The target is phosphonoacetate hydrolase from Pseudomonadota, possibly a single domain of it.

Target sequence: MPDADSSRQIRDSAGNVLQDGDTVTVIKDLKVKGSSFVVKIGTKVKNIRLVEGDHDIDCKIDGFGAMSLKSEFVRKVQD

Starting nanobody, numbered sequentially along the chain: QVQLQESGGGLVQAGGSLRLSCAASGNIFSDMAMGWYRQAPGKEREFVAAILANGRTDYADSVKGRFTISRDNAKNTVYLQMNSLKPEDTAVYYCASVFSGYWGQGTQVTVSS

Computed backbone of the complex, before any changes:
């Protein structure tokens, strides 16, 4: 029970377990279809929140704003 | 979750103007990147305009200089001002959160010659 918390484990693109408050980087360009707006590969995203549903994390990316991402599009940053 | 509702569509003569509104409600992220898309009968949905949380905007080439996207975060509302309308602008216009996949039900804009 203590070693298996009541929430599901969410893993980044490399299999690292993610937690609320983690910093990640995006591992691919995230584009607005039909627009020149893009979140570039390598963009750092701080203070993520784990979520349920169609996406794995909620975050805020400077300039772009709040969004939801799948964990397979990010990599955890070691401090 | 976020619910989006468009309004302001209708029938207008070529050369006219309309202003569309998109009100966000529910569990709202007032600083989300927002956009407008449109779909004419028998065609794929196409990008019209986007506005980022920091206020930067982008437009499809076909509407640049005629359409202006804006937002009022205090009202959780995004606008599309459409000027110099042409018959080819006839479509259902959808408000969307461009990175998070929330969509409105759409509002019809019909431009007659």
């Amino acid at each position: 029970m203590p070693d298996a918390d009541s929430s599901r484990q969410i893993r980044d693109s490399a299999g690292n377990v993610l937690q609320d408050g983690d910093t990640v980087t995006v591992i691919k360009d995230l584009k607005v279809k039909g627009s020149s707006f893009v979140v570039k590969i390598g963009t750092k995203v701080k203070n993520i929140r784990l979520v349920e549903g169609d996406h794995d994390i909620d975050c805020k990316i400077d300039g772009f704003g709040a969004m939801s991402l799948k964990s397979e599009f990010v990599r955890k940053v070691q401090d | 979750q976020v619910q989006l509702q468009e309004s302001g569509g209708g029938l207008v003569q070529a050369g006219g103007s309309l202003r569309l509104s998109c009100a966000a409600s529910g569990n709202i992220f007032s600083d989300m990147a927002m956009g407008w898309y449109r779909q004419a009968p028998g065609k794929e949905r196409e990008f019209v305009a986007a506005i980022l949380a920091n206020g930067r905007t982008d437009y499809a080439d076909s509407v640049k200089g005629r359409f202006t996207i804006s937002r009022d975060n205090a009202k959780n509302t995004v606008y599309l001002q459409m000027n110099s309308l042409k018959p080819e602008d006839t479509a259902v216009y959808y408000c969307a959160s461009v990175f998070s996949g929330y969509w409105g039900q759409g509002t019809q804009v019909t431009v007659s010659s």

All structures here were modelled, so every effect on binding is a prediction rather than a measurement.

## Candidate 1: V98P and F99E

The CDR3 substitutions V98P and F99E were strongly disfavored by the calculation. The binder's Val98 had rested against target Val32, and its Phe99 against target Val32, Val39, Phe64 and Met67. No reliable pose emerged for the variant. A charged glutamate probably suited this hydrophobic patch poorly, though proline may also have distorted the loop.

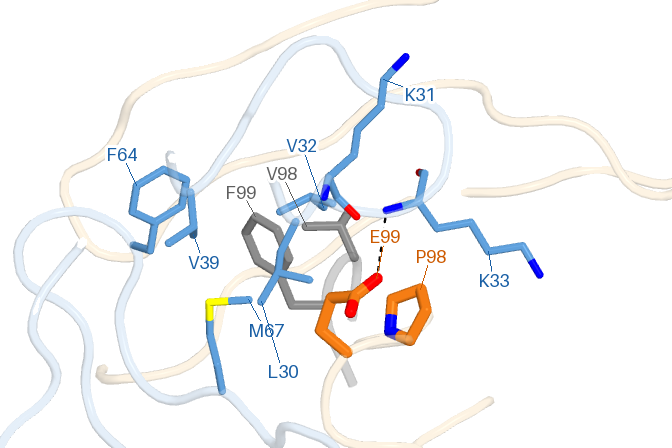
V98P and F99E near target Val32, Val39, Phe64 and Met67, with old side chains gray, new ones orange and target residues blue. Dashes in these pictures mark polar contacts in a single prediction; a bond that most other predictions lack is treated as absent in the text.

## Candidate 2: L52M and S100D

With L52M in CDR2 and S100D in CDR3, the modelled interaction became much weaker. The binder's Leu52 had lain against target Phe37 and Phe64, while its Ser100 hydrogen-bonded to the backbone of target Ser68. The variant could not be placed with confidence, leaving the effects of the flexible methionine and the added charge unresolved.

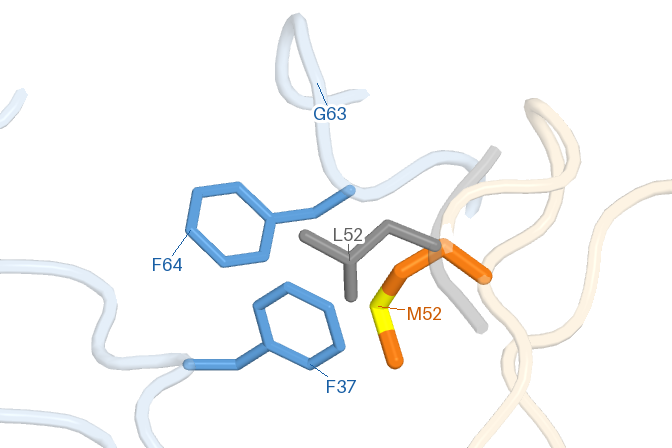
L52M beside target Phe37, Gly63 and Phe64.

## Candidate 3: L52F

On its own, L52F was heavily disfavored, and no dependable complex was predicted. Phenylalanine kept the hydrophobic character of the binder's leucine, so the site beside target Phe37 and Phe64 seemed to need a particular shape as well.

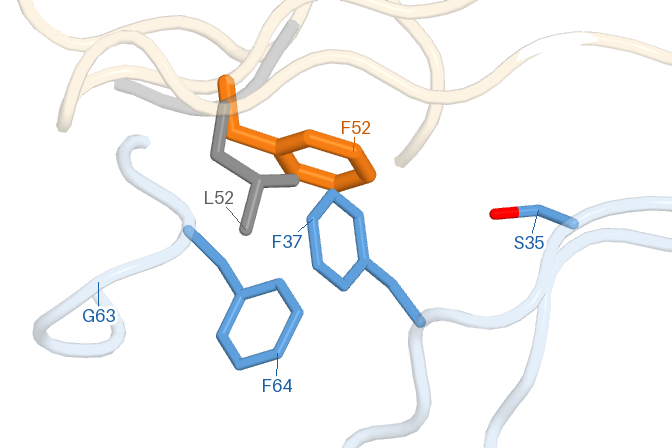
L52F with target Ser35, Phe37, Gly63 and Phe64.

## Candidate 4: D58N and S100T

Pairing D58N in CDR2 with S100T weakened the modelled interaction. The binder's Asp58 had touched target Phe37 and hydrogen-bonded to Ser35 and Ser36, including the latter's backbone. Asparagine stayed against Phe37 and bonded to Ser36, but lost the bonds to Ser35 and the backbone, perhaps because an amide replaced the strongly accepting carboxylate.

Binder Thr100 exchanged serine's bond to target Ser68 for contact with Ala66 and Met67, while binder Phe99 gained a backbone bond to Ser68. Either substitution could have caused the decline.

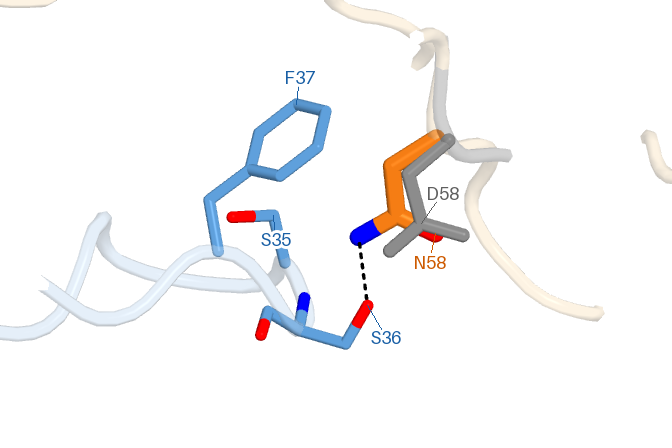
D58N beside target Ser35, Ser36 and Phe37.

## Candidate 5: A33P

The calculation favored A33P in CDR1. The binder's alanine had only grazed target Phe64 and Ala66, whereas proline settled against Phe64 and Gly65. Its ring plausibly filled spare room and steadied the backbone.

Elsewhere, binder Phe47 gained contact with target Val32, and binder Asn54 reached the backbone of target Gly63 with a side-chain hydrogen bond in place of a main-chain one. This candidate replaced the starting nanobody as the working design.

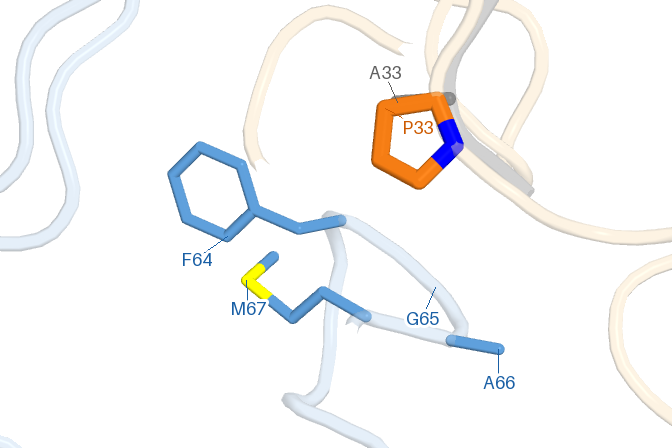
A33P near target Phe64, Gly65, Ala66 and Met67.

## Candidate 6: L52N

L52N left the modelled interaction far weaker than in the working design. Asparagine still touched target Phe37 and Phe64 and added a hydrogen bond to the Gly63 backbone. However, binder Asn54 lost its bond to that glycine, and binder Phe29 lost contact with target Asp58 and Ala66. The new bond apparently could not make up for setting a polar amide against aromatic rings.

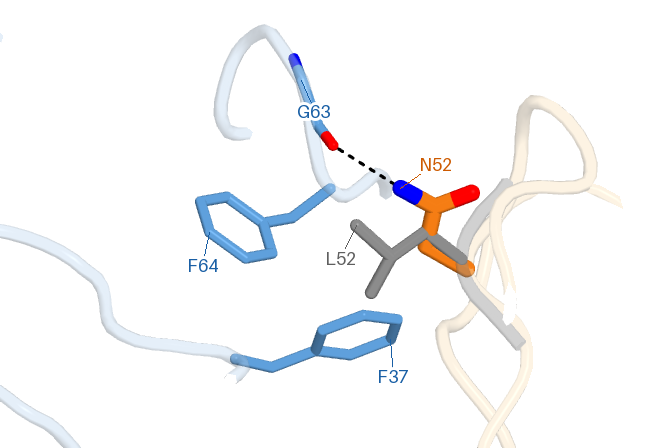
L52N with target Phe37, Gly63 and Phe64.

## Candidate 7: D31S

The calculation was essentially indifferent to D31S in CDR1. The binder's Asp31 had formed a salt bridge with target Lys60, while serine showed a main-chain hydrogen bond with target Ala66. The charge pair therefore looked dispensable, as exposed salt bridges often are. The working design kept Asp31.

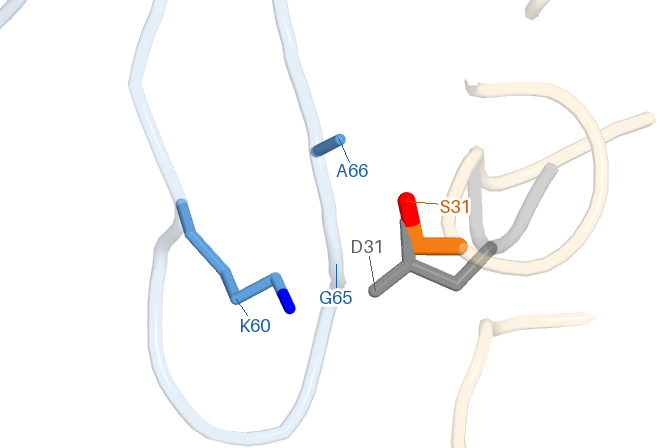
D31S near target Lys60, Gly65 and Ala66.

## Candidate 8: D58E

Lengthening the binder's side chain through D58E was strongly disfavored. Glutamate retained the hydrogen bonds to target Ser35 and Ser36 and the contact with Phe37, and also pressed against both serines. These contacts do not explain the loss, although the longer chain may have been strained or crowded.

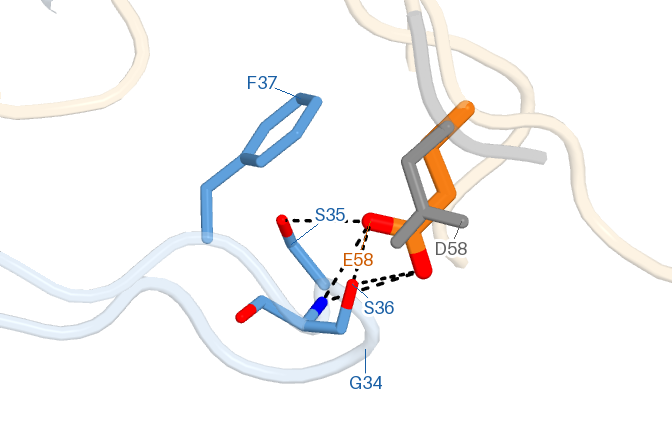
D58E beside target Gly34, Ser35, Ser36 and Phe37.

## Candidate 9: N54K and D58Y

The modelled interaction weakened sharply with N54K and D58Y, both in CDR2, and the pose became uncertain. The binder's Asn54 had bonded to target Gly63, and its Asp58 to target Ser35 and Ser36. Long lysine and bulky tyrosine may each have struggled to reproduce those close polar contacts.

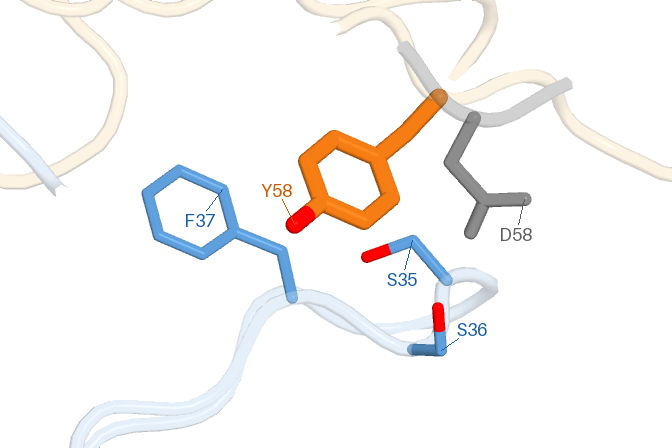
D58Y with target Ser35, Ser36 and Phe37.

## Candidate 10: A50L and F99W

A50L in CDR2 together with F99W was heavily disfavored. Binder Leu50 touched target Phe37, as alanine had. Tryptophan kept Phe99's contacts with target Val32, Phe64 and Met67 and made a backbone bond to Ser68, but no longer reached Leu30 or Val39.

In CDR1, binder Asp31 moved against target Lys60, while Phe29 and Met32 lost their contacts. Extra bulk at either substituted position may have shifted how the nanobody sat.

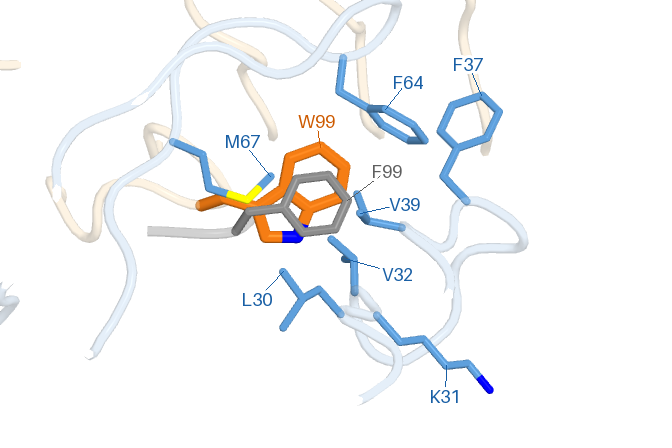
F99W among target Leu30, Val32, Phe37, Val39, Phe64 and Met67.

## Candidate 11: S100K

S100K made the modelled interaction much weaker. The binder's Ser100 had hydrogen-bonded to target His55 through its own backbone, and to the backbone of target Ser68. Lysine lost the His55 bond but formed a salt bridge with target Asp58, bonded to Ser68 and touched Ala66 and Met67.

Binder Asn54 and Phe99 gained backbone bonds, yet binder Phe29 lost target Asp58 and Ala66, and binder Met32 also lost Ala66. Lysine seemingly won its contacts by displacing CDR1.

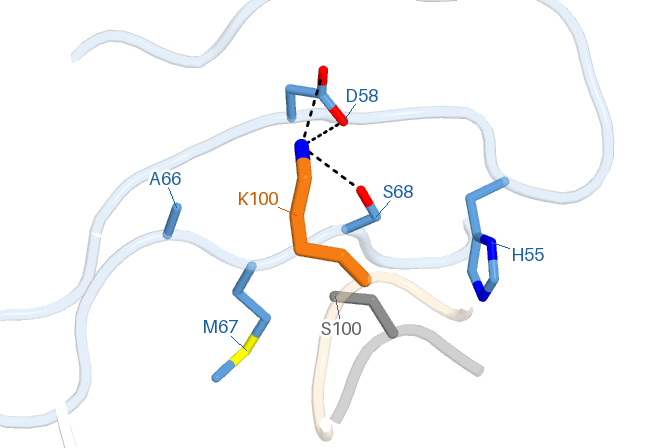
S100K near target His55, Asp58, Ala66, Met67 and Ser68.

## Candidate 12: F29Y and L52W

The calculation strongly disfavored F29Y with L52W and found no trustworthy pose. The binder's Phe29 had rested on target Asp58 and Ala66, and its Leu52 on target Phe37 and Phe64. Tryptophan's bulk was a plausible cause given the L52F result, but tyrosine's added hydroxyl was not assessed separately.

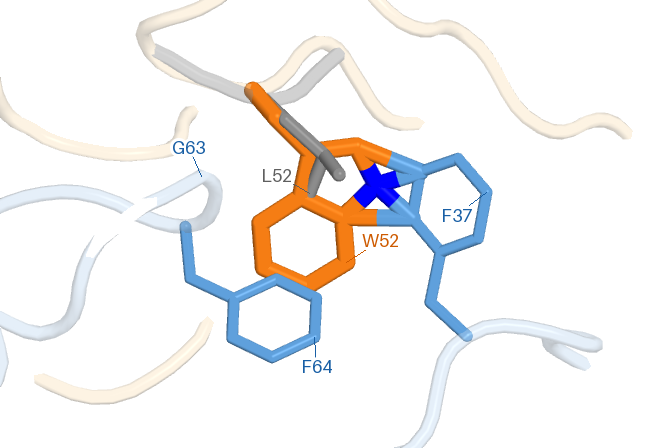
L52W beside target Phe37, Gly63 and Phe64.

## Candidate 13: F29I and D58T

Combining F29I and D58T produced a far weaker modelled interaction. Binder Ile29 kept no consistent hold on the target where phenylalanine had reached Asp58 and Ala66. Binder Thr58 still touched target Phe37 but lost the bonds to Ser35 and Ser36. Both losses may have contributed.

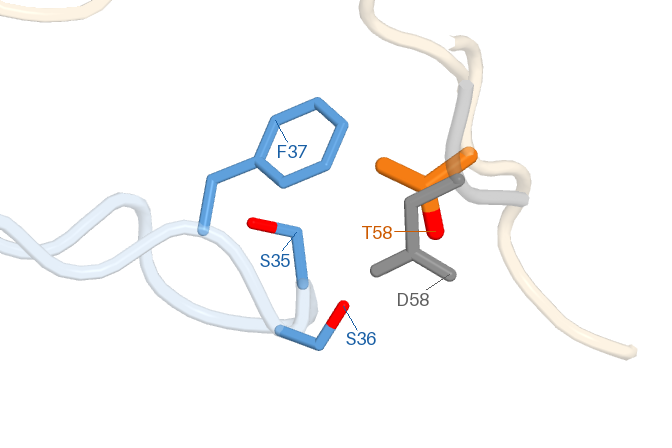
D58T with target Ser35, Ser36 and Phe37.

## Candidate 14: L52Y and D58L

L52Y with D58L was also strongly disfavored, with no reliable binding arrangement predicted. Tyrosine presumably fitted poorly where the binder's leucine had met target Phe37 and Phe64, and a leucine side chain could not replace aspartate's hydrogen bonds to target Ser35 and Ser36.

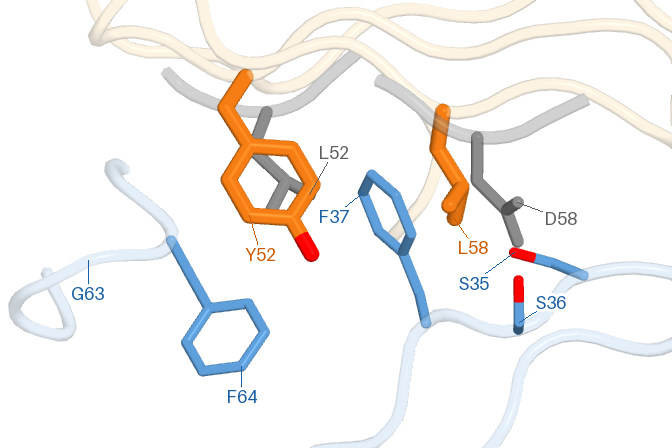
L52Y and D58L near target Ser35, Ser36, Phe37, Gly63 and Phe64.

## Candidate 15: R56V and D58Q

After R56V and D58Q in CDR2, the modelled interaction was much weaker. Binder Val56 touched target Phe37, as arginine had. Binder Gln58 kept the bonds to target Ser36 but merely touched Ser35. Binder Phe29 also lost its contacts, with neighboring Ile28 meeting target Ala66 instead. Glutamine may have been too long and lacked the charge, although valine's share remained unknown.

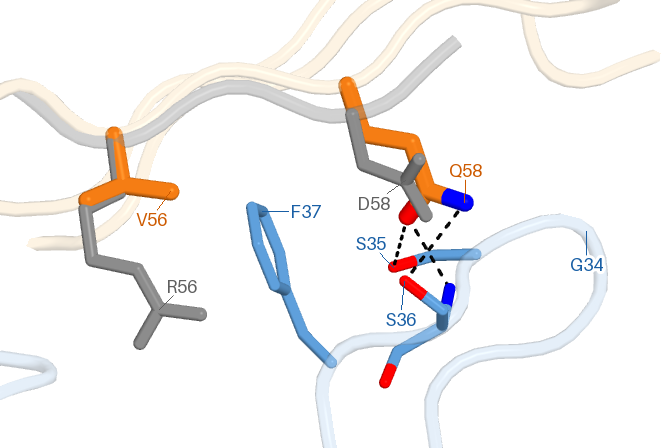
R56V and D58Q beside target Gly34, Ser35, Ser36 and Phe37.

## Candidate 16: M32S and V98L

M32S in CDR1 with V98L strengthened the modelled interaction. The binder's Met32 had leaned against target Ala66, whereas serine hydrogen-bonded to that residue's backbone. Binder Leu98 kept valine's contact with target Val32, perhaps fitting more snugly.

Binder Tyr37, in the framework, gained a bond to the backbone of target Lys33, and binder Asn54 recovered its main-chain bond to target Gly63, while binder Phe47 lost target Val32. Neither substitution could be credited alone, and both entered the working design.

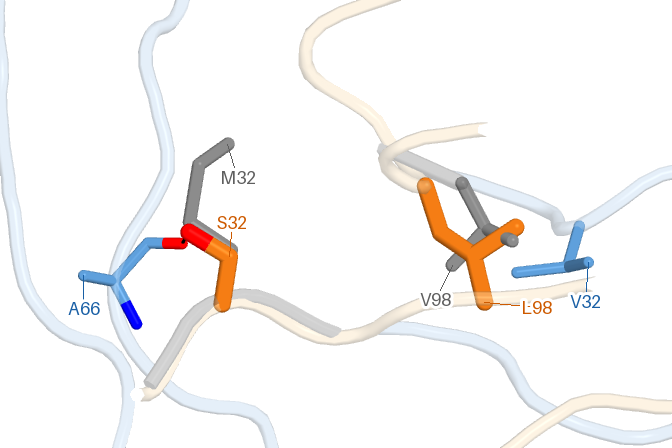
M32S and V98L with target Val32 and Ala66.

## What the predictions favor

The best design carried M32S, A33P and V98L. The calculation favored it greatly over the starting nanobody and modelled its interface with confidence.

Final sequence: QVQLQESGGGLVQAGGSLRLSCAASGNIFSDSPMGWYRQAPGKEREFVAAILANGRTDYADSVKGRFTISRDNAKNTVYLQMNSLKPEDTAVYYCASLFSGYWGQGTQVTVSS

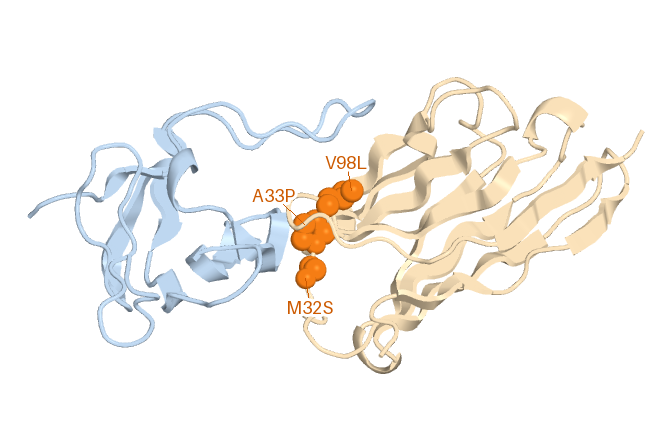
The final complex, with the target pale blue, the binder pale orange and side chains that differ from the start as orange spheres.

The predictions favor closely fitted hydrophobic side chains on the binder: leucine at 52 against target Phe37 and Phe64, phenylalanine at 99 among target Leu30, Val32, Val39, Phe64 and Met67, and proline at 33 against target Phe64 and Gly65. Binder Ser32 and Leu98 are favored as a pair.

Among polar contacts, binder Asp58 appears best matched to target Ser35 and Ser36, with even glutamate disfavored. Short side chains at binder positions 54 and 100 appear to suit the target backbone at Gly63 and Ser68, while position 31 tolerates losing its charge.

The predictions argue against aromatic or polar replacements for binder Leu52, lysine at 100, and changes that pull binder Phe29 off the target. An added hydrogen bond or salt bridge is not expected to help when it disturbs the surrounding fit.